Binder variants against a bacterial DUF488 domain-containing protein

The target was a DUF488 domain-containing protein from bacteria.

Target sequence: MLKTKSIHTPIKKEDGLRILVARYRGHRVPTSLYDVWMACLGPSERLLKTVHEIDWRDWSRSYRQEMLGEGEHEKENPVIRNAGQKFTLRLIKHLAKEQNVTLLCHCPEDTEHCHRFLLRDLIESAKV

Starting binder: MTLEEAVEIILETVKDYPQAYQAMKEIKEVKNESVKRTLLVAMIDQMKKDGPSDLQEVKEFLLS

Structure prediction before any mutation:
Amino acid sequence: MLKTKSIHTPIKKEDGLRILVARYRGHRVPTSLYDVWMACLGPSERLLKTVHEIDWRDWSRSYRQEMLGEGEHEKENPVIRNAGQKFTLRLIKHLAKEQNVTLLCHCPEDTEHCHRFLLRDLIESAKV
Amino acid sequence: MTLEEAVEIILETVKDYPQAYQAMKEIKEVKNESVKRTLLVAMIDQMKKDGPSDLQEVKEFLLS
């Protein structure tokens, strides 16, 4: 099962595998709060700078494009079907079939707009 | 075989596949060995679906 949480909420046993999906780990984030950090699944630095300046729908589109990366990486590696981060997204999708997986970000738990929700939806989509 | 040897075998297998290589760099940094083994098995399984390699011997070691 795949779910999302803020890294600032208590760890639960049912969280299973805890993956930090943030561009920056955070200076004050103990490594005990996550099992693995996948910085490549966080928004790019460029995209992070715009989060308060562009509409969420446009930001969401850009984030999905970064993760799917259509064109560049698949042209370079025709054997492994890479499009941006598709290999890693499929890896997480595979893991979530066998165990609980929790995607963590730095945003508060009550945040309405966060890439952790977009990432979950991408992983569960037919495109991954 | 050692865990470090398993990591190196998988890294060499995926060295020309940027996204798989990036995933391996992240997995290599995992401290908990049980978690690392779980992730490495998932890597091997994913490579069978999306890649050319069959690392069955490495997978059997990781599951032992």
């Amino acid at each position: 099962m795949l779910k999302t949480k803020s890294i600032h909420t208590p760890i639960k046993k049912e969280d299973g595998l805890r993956i930090l999906v943030a561009r920056y780990r955070g200076h004050r984030v103990p490594t005990s709060l996550y099992d693995v950090w996948m910085a490549c699944l966080g928004p790019s630095e460029r995209l992070l700078k715009t989060v308060h300046e562009i509409d969420w729908r446009d930001w969401s589109r850009s984030y999905r494009q970064e993760m799917l990366g259509e064109g560049e990486h698949e042209k370079e590696n025709p054997v492994i079907r890479n499009a941006g981060q598709k290999f890693t997204l499929r890896l997480i999708k595979h893991l979530a079939k066998e165990q609980n997986v929790t995607l963590l970000c730095h945003c508060p738990e009550d945040t309405e707009h966060c890439h952790r929700f977009l990432l979950r939806d991408l992983i569960e989509s037919a495109k991954v | 075989m050692t865990l470090e040897e398993a990591v190196e075998i998988i890294l060499e297998t995926v060295k020309d596949y940027p996204q798989a290589y990036q995933a391996m760099k992240e997995i290599k940094e995992v401290k908990n060995e049980s978690v690392k083994r779980t992730l490495l098995v998932a890597m091997i399984d994913q490579m069978k679906k999306d890649g050319p390699s069959d690392l069955q011997e490495v997978k059997e070691f990781l599951l032992s």

Every structure and every effect on binding described here came from computation, and none was measured in an experiment.

The first trial, V35K in binder helix 3, performed about the same in silico as the starting design, which remained the reference, the best design so far. Valine had rested against target D35. Lysine formed a salt bridge with that aspartate, hydrogen-bonded to the backbone of target G16 and touched target L17. The charges were complementary, but the added contacts brought no clear predicted gain.

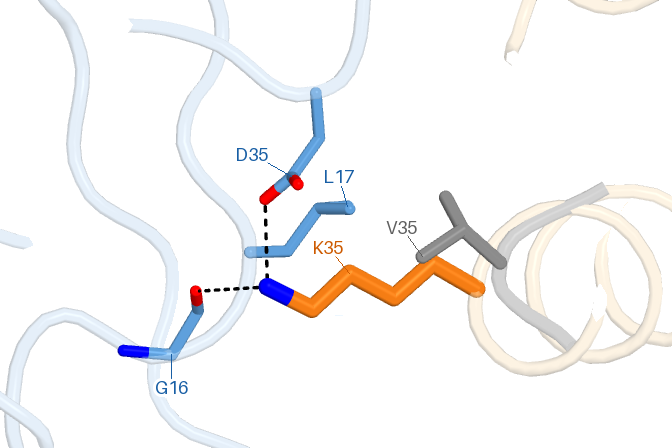
V35K beside target G16, L17 and D35, with the old side chain in gray, the new one in orange and target residues in blue. Only one of the repeated predictions is pictured each time, with dashes for its possible hydrogen bonds; the text goes by what most predictions agree on, which may be fewer bonds.

Trial 2, I27F/V30R/M47S, underperformed the reference by a wide margin in silico. The phenylalanine in helix 2 reached target V36, M38 and L91, but both loop swaps gave up nonpolar contacts: R30 lost the valine's packing with target V36, and S47 only grazed target F87, where methionine had rested. The binder shifted, and its Q19 lost hydrogen bonds to the backbone of target G84, K86 and F87. No single swap could be blamed.

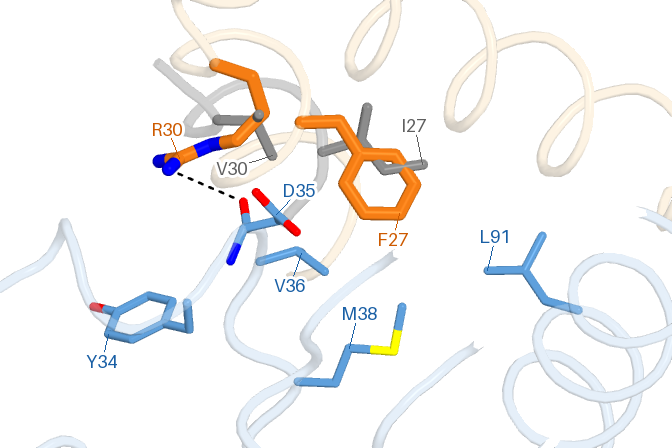
V30R and I27F, shown with target Y34, D35, V36, M38 and L91.

In trial 3, V35L was expected to hurt binding badly. Leucine kept the contact with target D35 and added target L17, while binder L39 came away from target V36. A larger nonpolar side chain may have fitted poorly beside the aspartate and disturbed neighboring packing, though these small changes hardly explained the size of the drop.

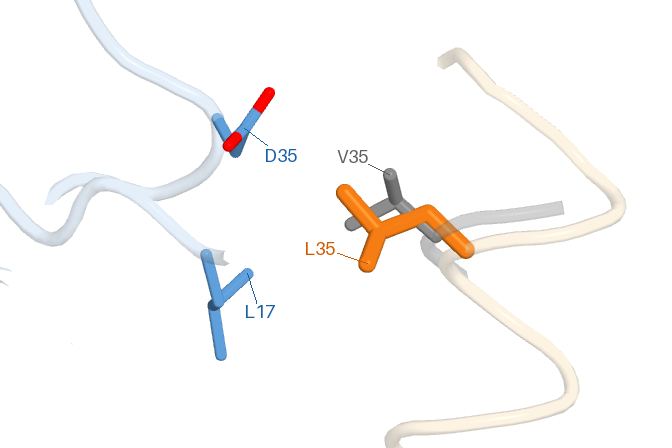
V35L next to target L17 and D35.

V35S, in trial 4, left predicted binding essentially unchanged and was not kept. Serine stayed against target D35 and added a hydrogen bond to it. Nearby, binder L39 gained target L17, and binder A42 traded target L95 for L91. A small polar group seemed as acceptable beside the aspartate as valine.

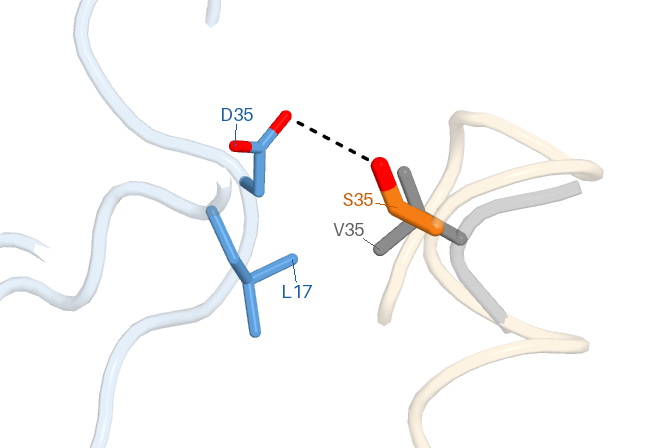
V35S next to target L17 and D35.

Trial 5 combined A23N/V30H/G51L and greatly underperformed in silico. In helix 2, N23 exchanged alanine's packing on target F87 for a hydrogen bond to target T88. H30 left target V36 and bonded to the backbone of D35, while loop position 51 remained at the fringe of target V79. The binder shifted, again breaking the bonds from its Q19 to target G84, K86 and F87. The new polar contacts perhaps could not repay the lost packing.

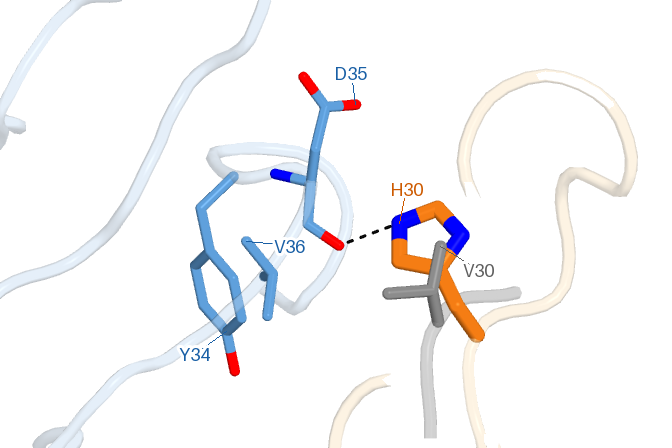
V30H with target Y34, D35 and V36.

Y17H/A42L/K49T, the sixth trial, was expected to hurt severely. Binder loop residue Y17 had lain against target N77, V79 and I80, whereas histidine sat on target F87. L42 in helix 3 touched target H94 as well as L95, but T49 lost the lysine's hydrogen bond to H94. As the binder moved, its V35 and L39 parted from target D35 and V36, suggesting that helix 3 was less well seated.

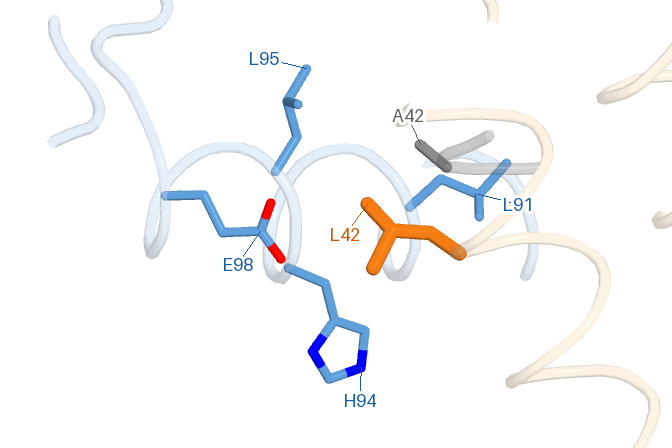
A42L among target L91, H94, L95 and E98.

Trial 7, V35K/A42G/M43A, outperformed the starting design in silico and became the reference. K35 again engaged target G16, L17 and D35. The other swaps trimmed helix 3, giving up packing on target L95 at position 42 and most contact with target F87 and L91 at position 43. The binder shifted, gaining a backbone hydrogen bond between its D45 and target R81 while its Q19 lost the bonds to target G84, K86 and F87. Since V35K alone had been neutral, the gain apparently required one or both smaller residues, which may have let the helix settle differently.

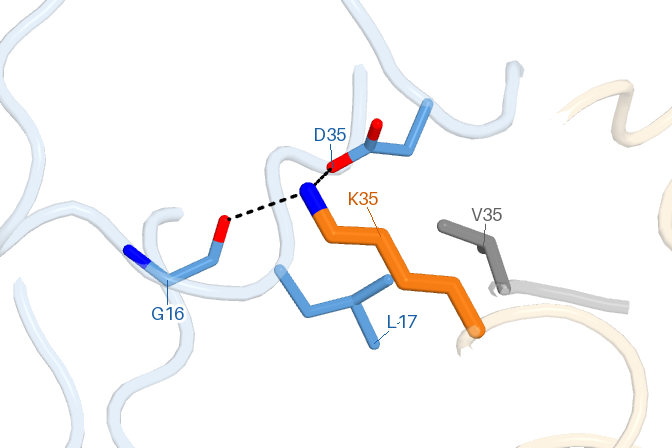
V35K with target G16, L17 and D35.

Made on this new reference, Y17N/P18E/T38I underperformed it heavily in silico in trial 8. N17 lost the tyrosine's contacts with target N77 and V79, and position 18 had no lasting contact before or after. T38 in helix 3 had only skimmed the target, but isoleucine sat among target L17, I19, M38, L91 and L95. The binder had docked in a different way, so this hydrophobic cluster probably came at the expense of the previous fit.

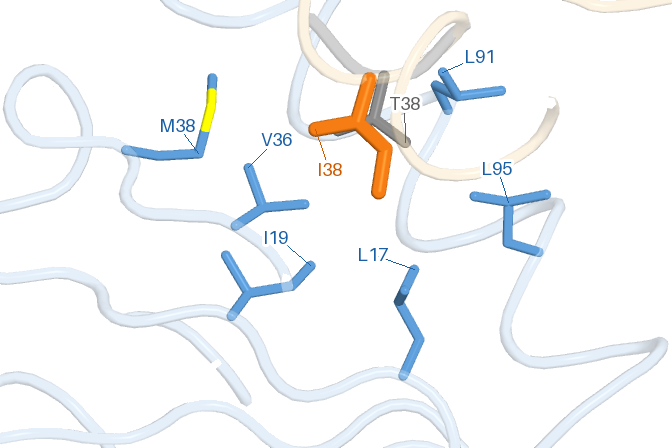
T38I with target L17, I19, V36, M38, L91 and L95, the old binder overlaid on the new pose.

In trial 9, A20L/E26G/K48R was expected to hurt. L20 kept target F87 and added I80, and R48, like the lysine, lay along target V79 to R81, although it lost a hydrogen bond to the backbone of target N77. Glycine at 26 removed packing on target W37 and M38 and a bond to the backbone of A39. That loss, along with glycine's flexibility in helix 2, was a plausible cause but was not tested alone.

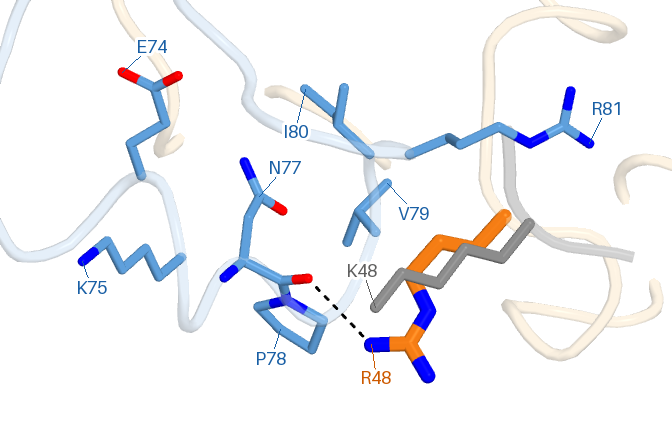
K48R beside target E74, K75 and N77 through R81.

Trial 10 introduced A23L/V30H/Q46D, which underperformed sharply in silico. In helix 3, D46 made a salt bridge with target R90 and a hydrogen bond to H94, but lost glutamine's links to target R81, N82 and L91. The bulkier L23 reached target M38, L91, I92 and L95, and H30 left target V36 for Q99. The binder was displaced, which may have outweighed these individually attractive contacts.

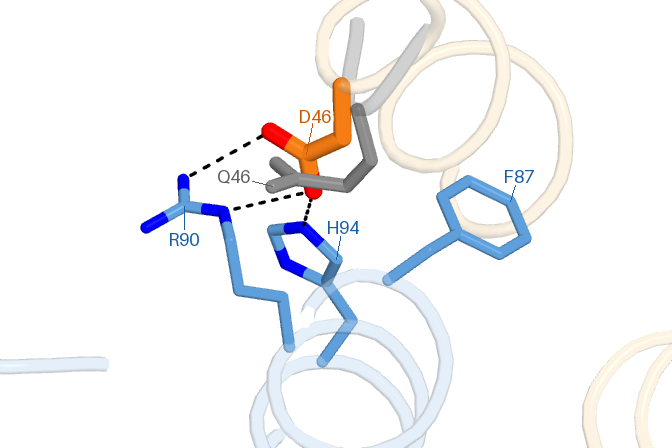
Q46D with target F87, R90 and H94, the old binder superimposed on the new pose.

The single swap Y17E, in trial 11, was expected to help and was carried forward. Tyrosine had hydrogen-bonded to target N77 and leaned on N77 and V79, while glutamate made no persistent contact. The binder shifted, giving up backbone bonds with target R81, and its Q19 regained the bonds to the backbone of target G84, K86 and F87. The benefit therefore seemed indirect, perhaps because replacing the ring freed helix 2 to sit better against that target segment.

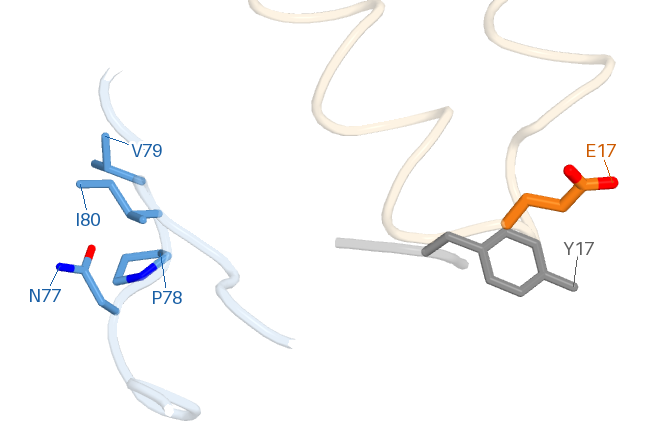
Y17E near target N77, P78, V79 and I80.

Trial 12, A20M/K31Q/K35Y, underperformed the updated reference in silico. M20 lay on target F87 as alanine had, and loop residue 31 lost only a glancing contact with target T31. Y35 bonded to the backbone of target G16 and L17 but could not replace the salt bridge to D35. Binder A43 and Q46 also lost some packing, so the missing charge was only one possible cause.

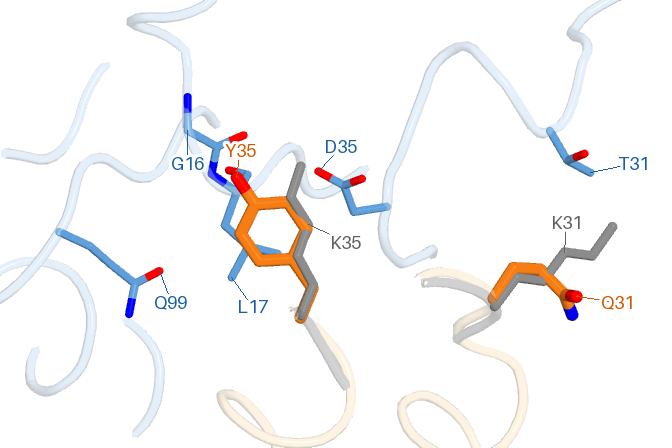
K35Y and K31Q with target G16, L17, T31, D35 and Q99.

K35I alone, in trial 13, was expected to hurt binding. Isoleucine still touched target D35, but the salt bridge and the bond to target G16 disappeared, and neither binder position 35 nor L39 reached target L17. Together with V35L, this suggested that a purely nonpolar side chain larger than valine did not suit this acidic spot.

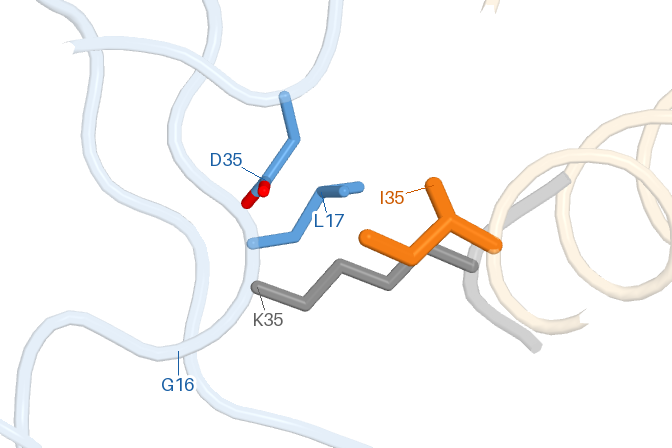
K35I beside target G16, L17 and D35.

In trial 14, A20P/A43V/Q46I came out about level in silico, and the reference stood. P20 retained the contact with target F87, V43 added target L91, and I46 kept target F87, R90 and H94 while losing L91. The same target surface stayed covered, which may explain the tolerance.

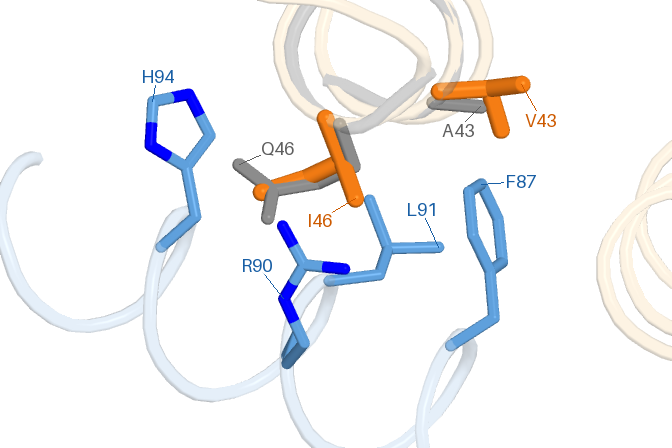
Q46I and A43V against target F87, R90, L91 and H94.

Trial 15 tested Q46I by itself, and it was expected neither to help nor to hurt. Isoleucine lay against target F87, R90, L91 and H94 just as glutamine had, and binder D45 gained a hydrogen bond to H94. In this pose, position 46 seemed to supply packing with no particular need for an amide. Glutamine was retained.

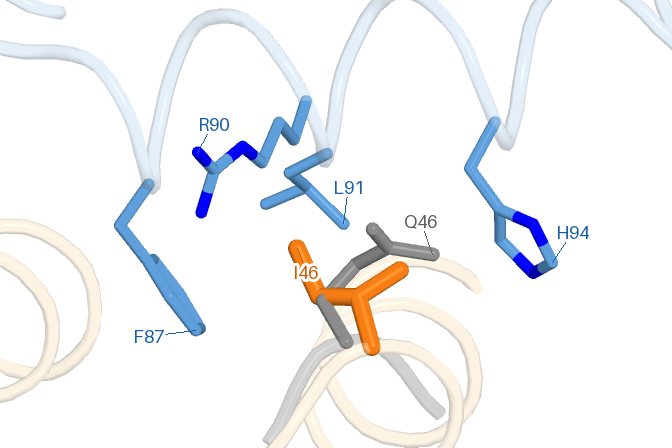
Q46I against target F87, R90, L91 and H94.

Q19E/Q22I/D45E, in trial 16, roughly matched the reference in silico and was not adopted. E19 kept the bonds to the backbone of target K86 and F87 but lost the one to G84, consistent with a carboxylate that accepts hydrogen bonds but cannot donate them. I22 preserved the contact with target C40, and the longer E45 bonded to target H94. Small gains and losses may have canceled.

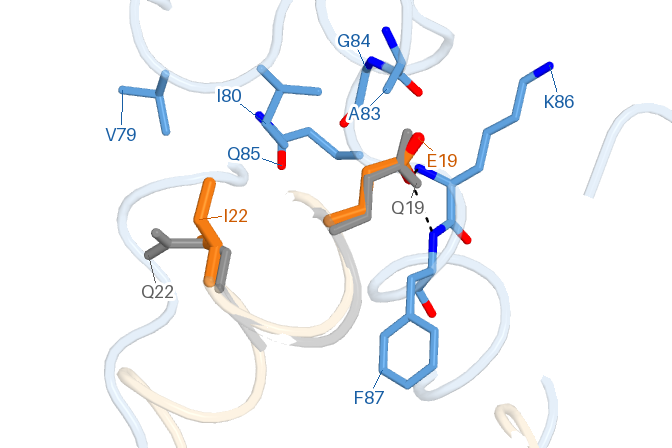
Q19E and Q22I with target V79, I80 and A83 through F87.

Trial 17 made three swaps in helix 2, A23G/E26Q/I27F, and underperformed in silico. Glycine lost most of alanine's contact with target F87. Q26 stayed on target M38 and added a hydrogen bond to T88, and F27 met target V36 and L91. A more flexible helix or crowding by the ring could have been responsible, but the trial did not separate them.

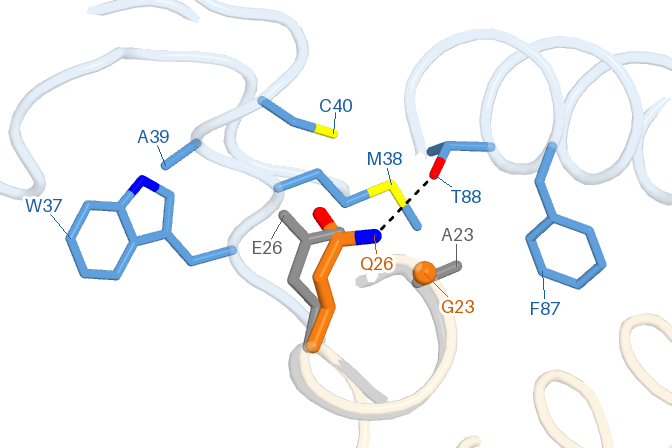
E26Q and A23G with target W37 through C40, F87 and T88.

In trial 18, T38F made no appreciable difference in silico and was left out. Where threonine had only brushed target L95 and Q99, the ring packed against both, as well as target L17 and E98. Binder A43 meanwhile lost target F87, which may have offset the extra coverage.

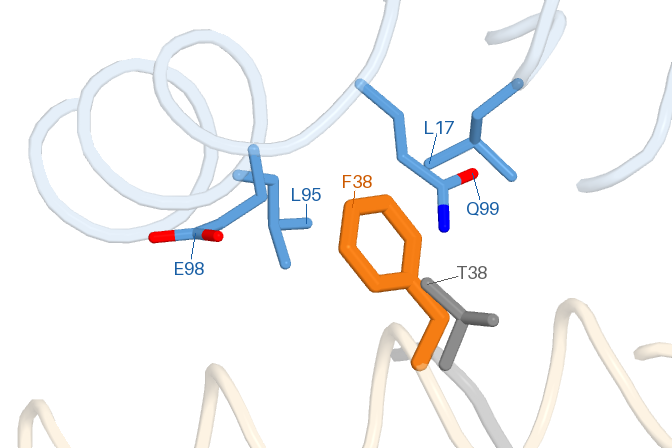
T38F among target L17, L95, E98 and Q99.

The best design overall was the reference set in trial 11. It carried Y17E/V35K/A42G/M43A and far outperformed the starting design in silico.

Final binder: MTLEEAVEIILETVKDEPQAYQAMKEIKEVKNESKKRTLLVGAIDQMKKDGPSDLQEVKEFLLS

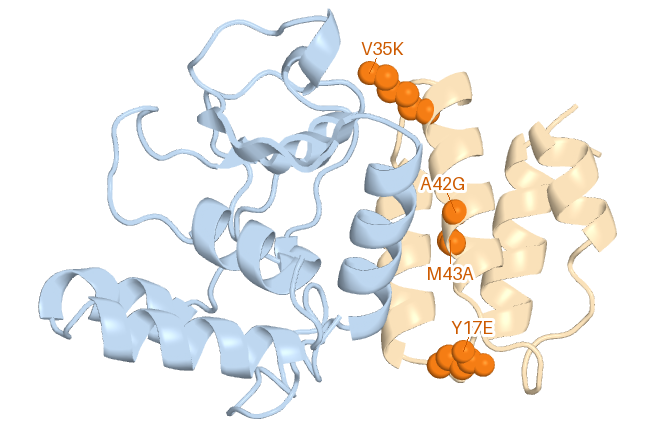
The final complex, with the target in pale blue, the binder in pale orange and side chains that differ from the start as orange spheres.

The predictions favored a binder that surrounded target F87 with A20 and A23 from helix 2, A43 and Q46 from helix 3, and the adjoining M47. Alanine was the safest residue at 23, and small residues at 42 and 43 did well in combination. Position 46 accepted glutamine or isoleucine, either of which spanned target F87, R90, L91 and H94. Binder Q19 tied the best design to the target backbone at G84, K86 and F87, and glutamate appeared tolerable there, although one improved variant did without these bonds.

Elsewhere, the favored interface placed nonpolar V30 and L39 on target V36, E26 on target M38 and Q22 on target C40. Lysine at binder position 35 complemented target D35, though on the starting design valine and serine did about as well. At position 17, a glutamate that stayed clear of the target was preferred to a tyrosine that touched it.

The predictions argued most directly against leucine or isoleucine at 35. Variants that replaced A23 or V30, or placed glycine at 26 or phenylalanine at 27, also fared poorly, but always alongside other swaps. Added bulk and extra contacts were no reliable guide to predicted binding, and both improvements came with at least one smaller side chain and a shift in how the binder sat.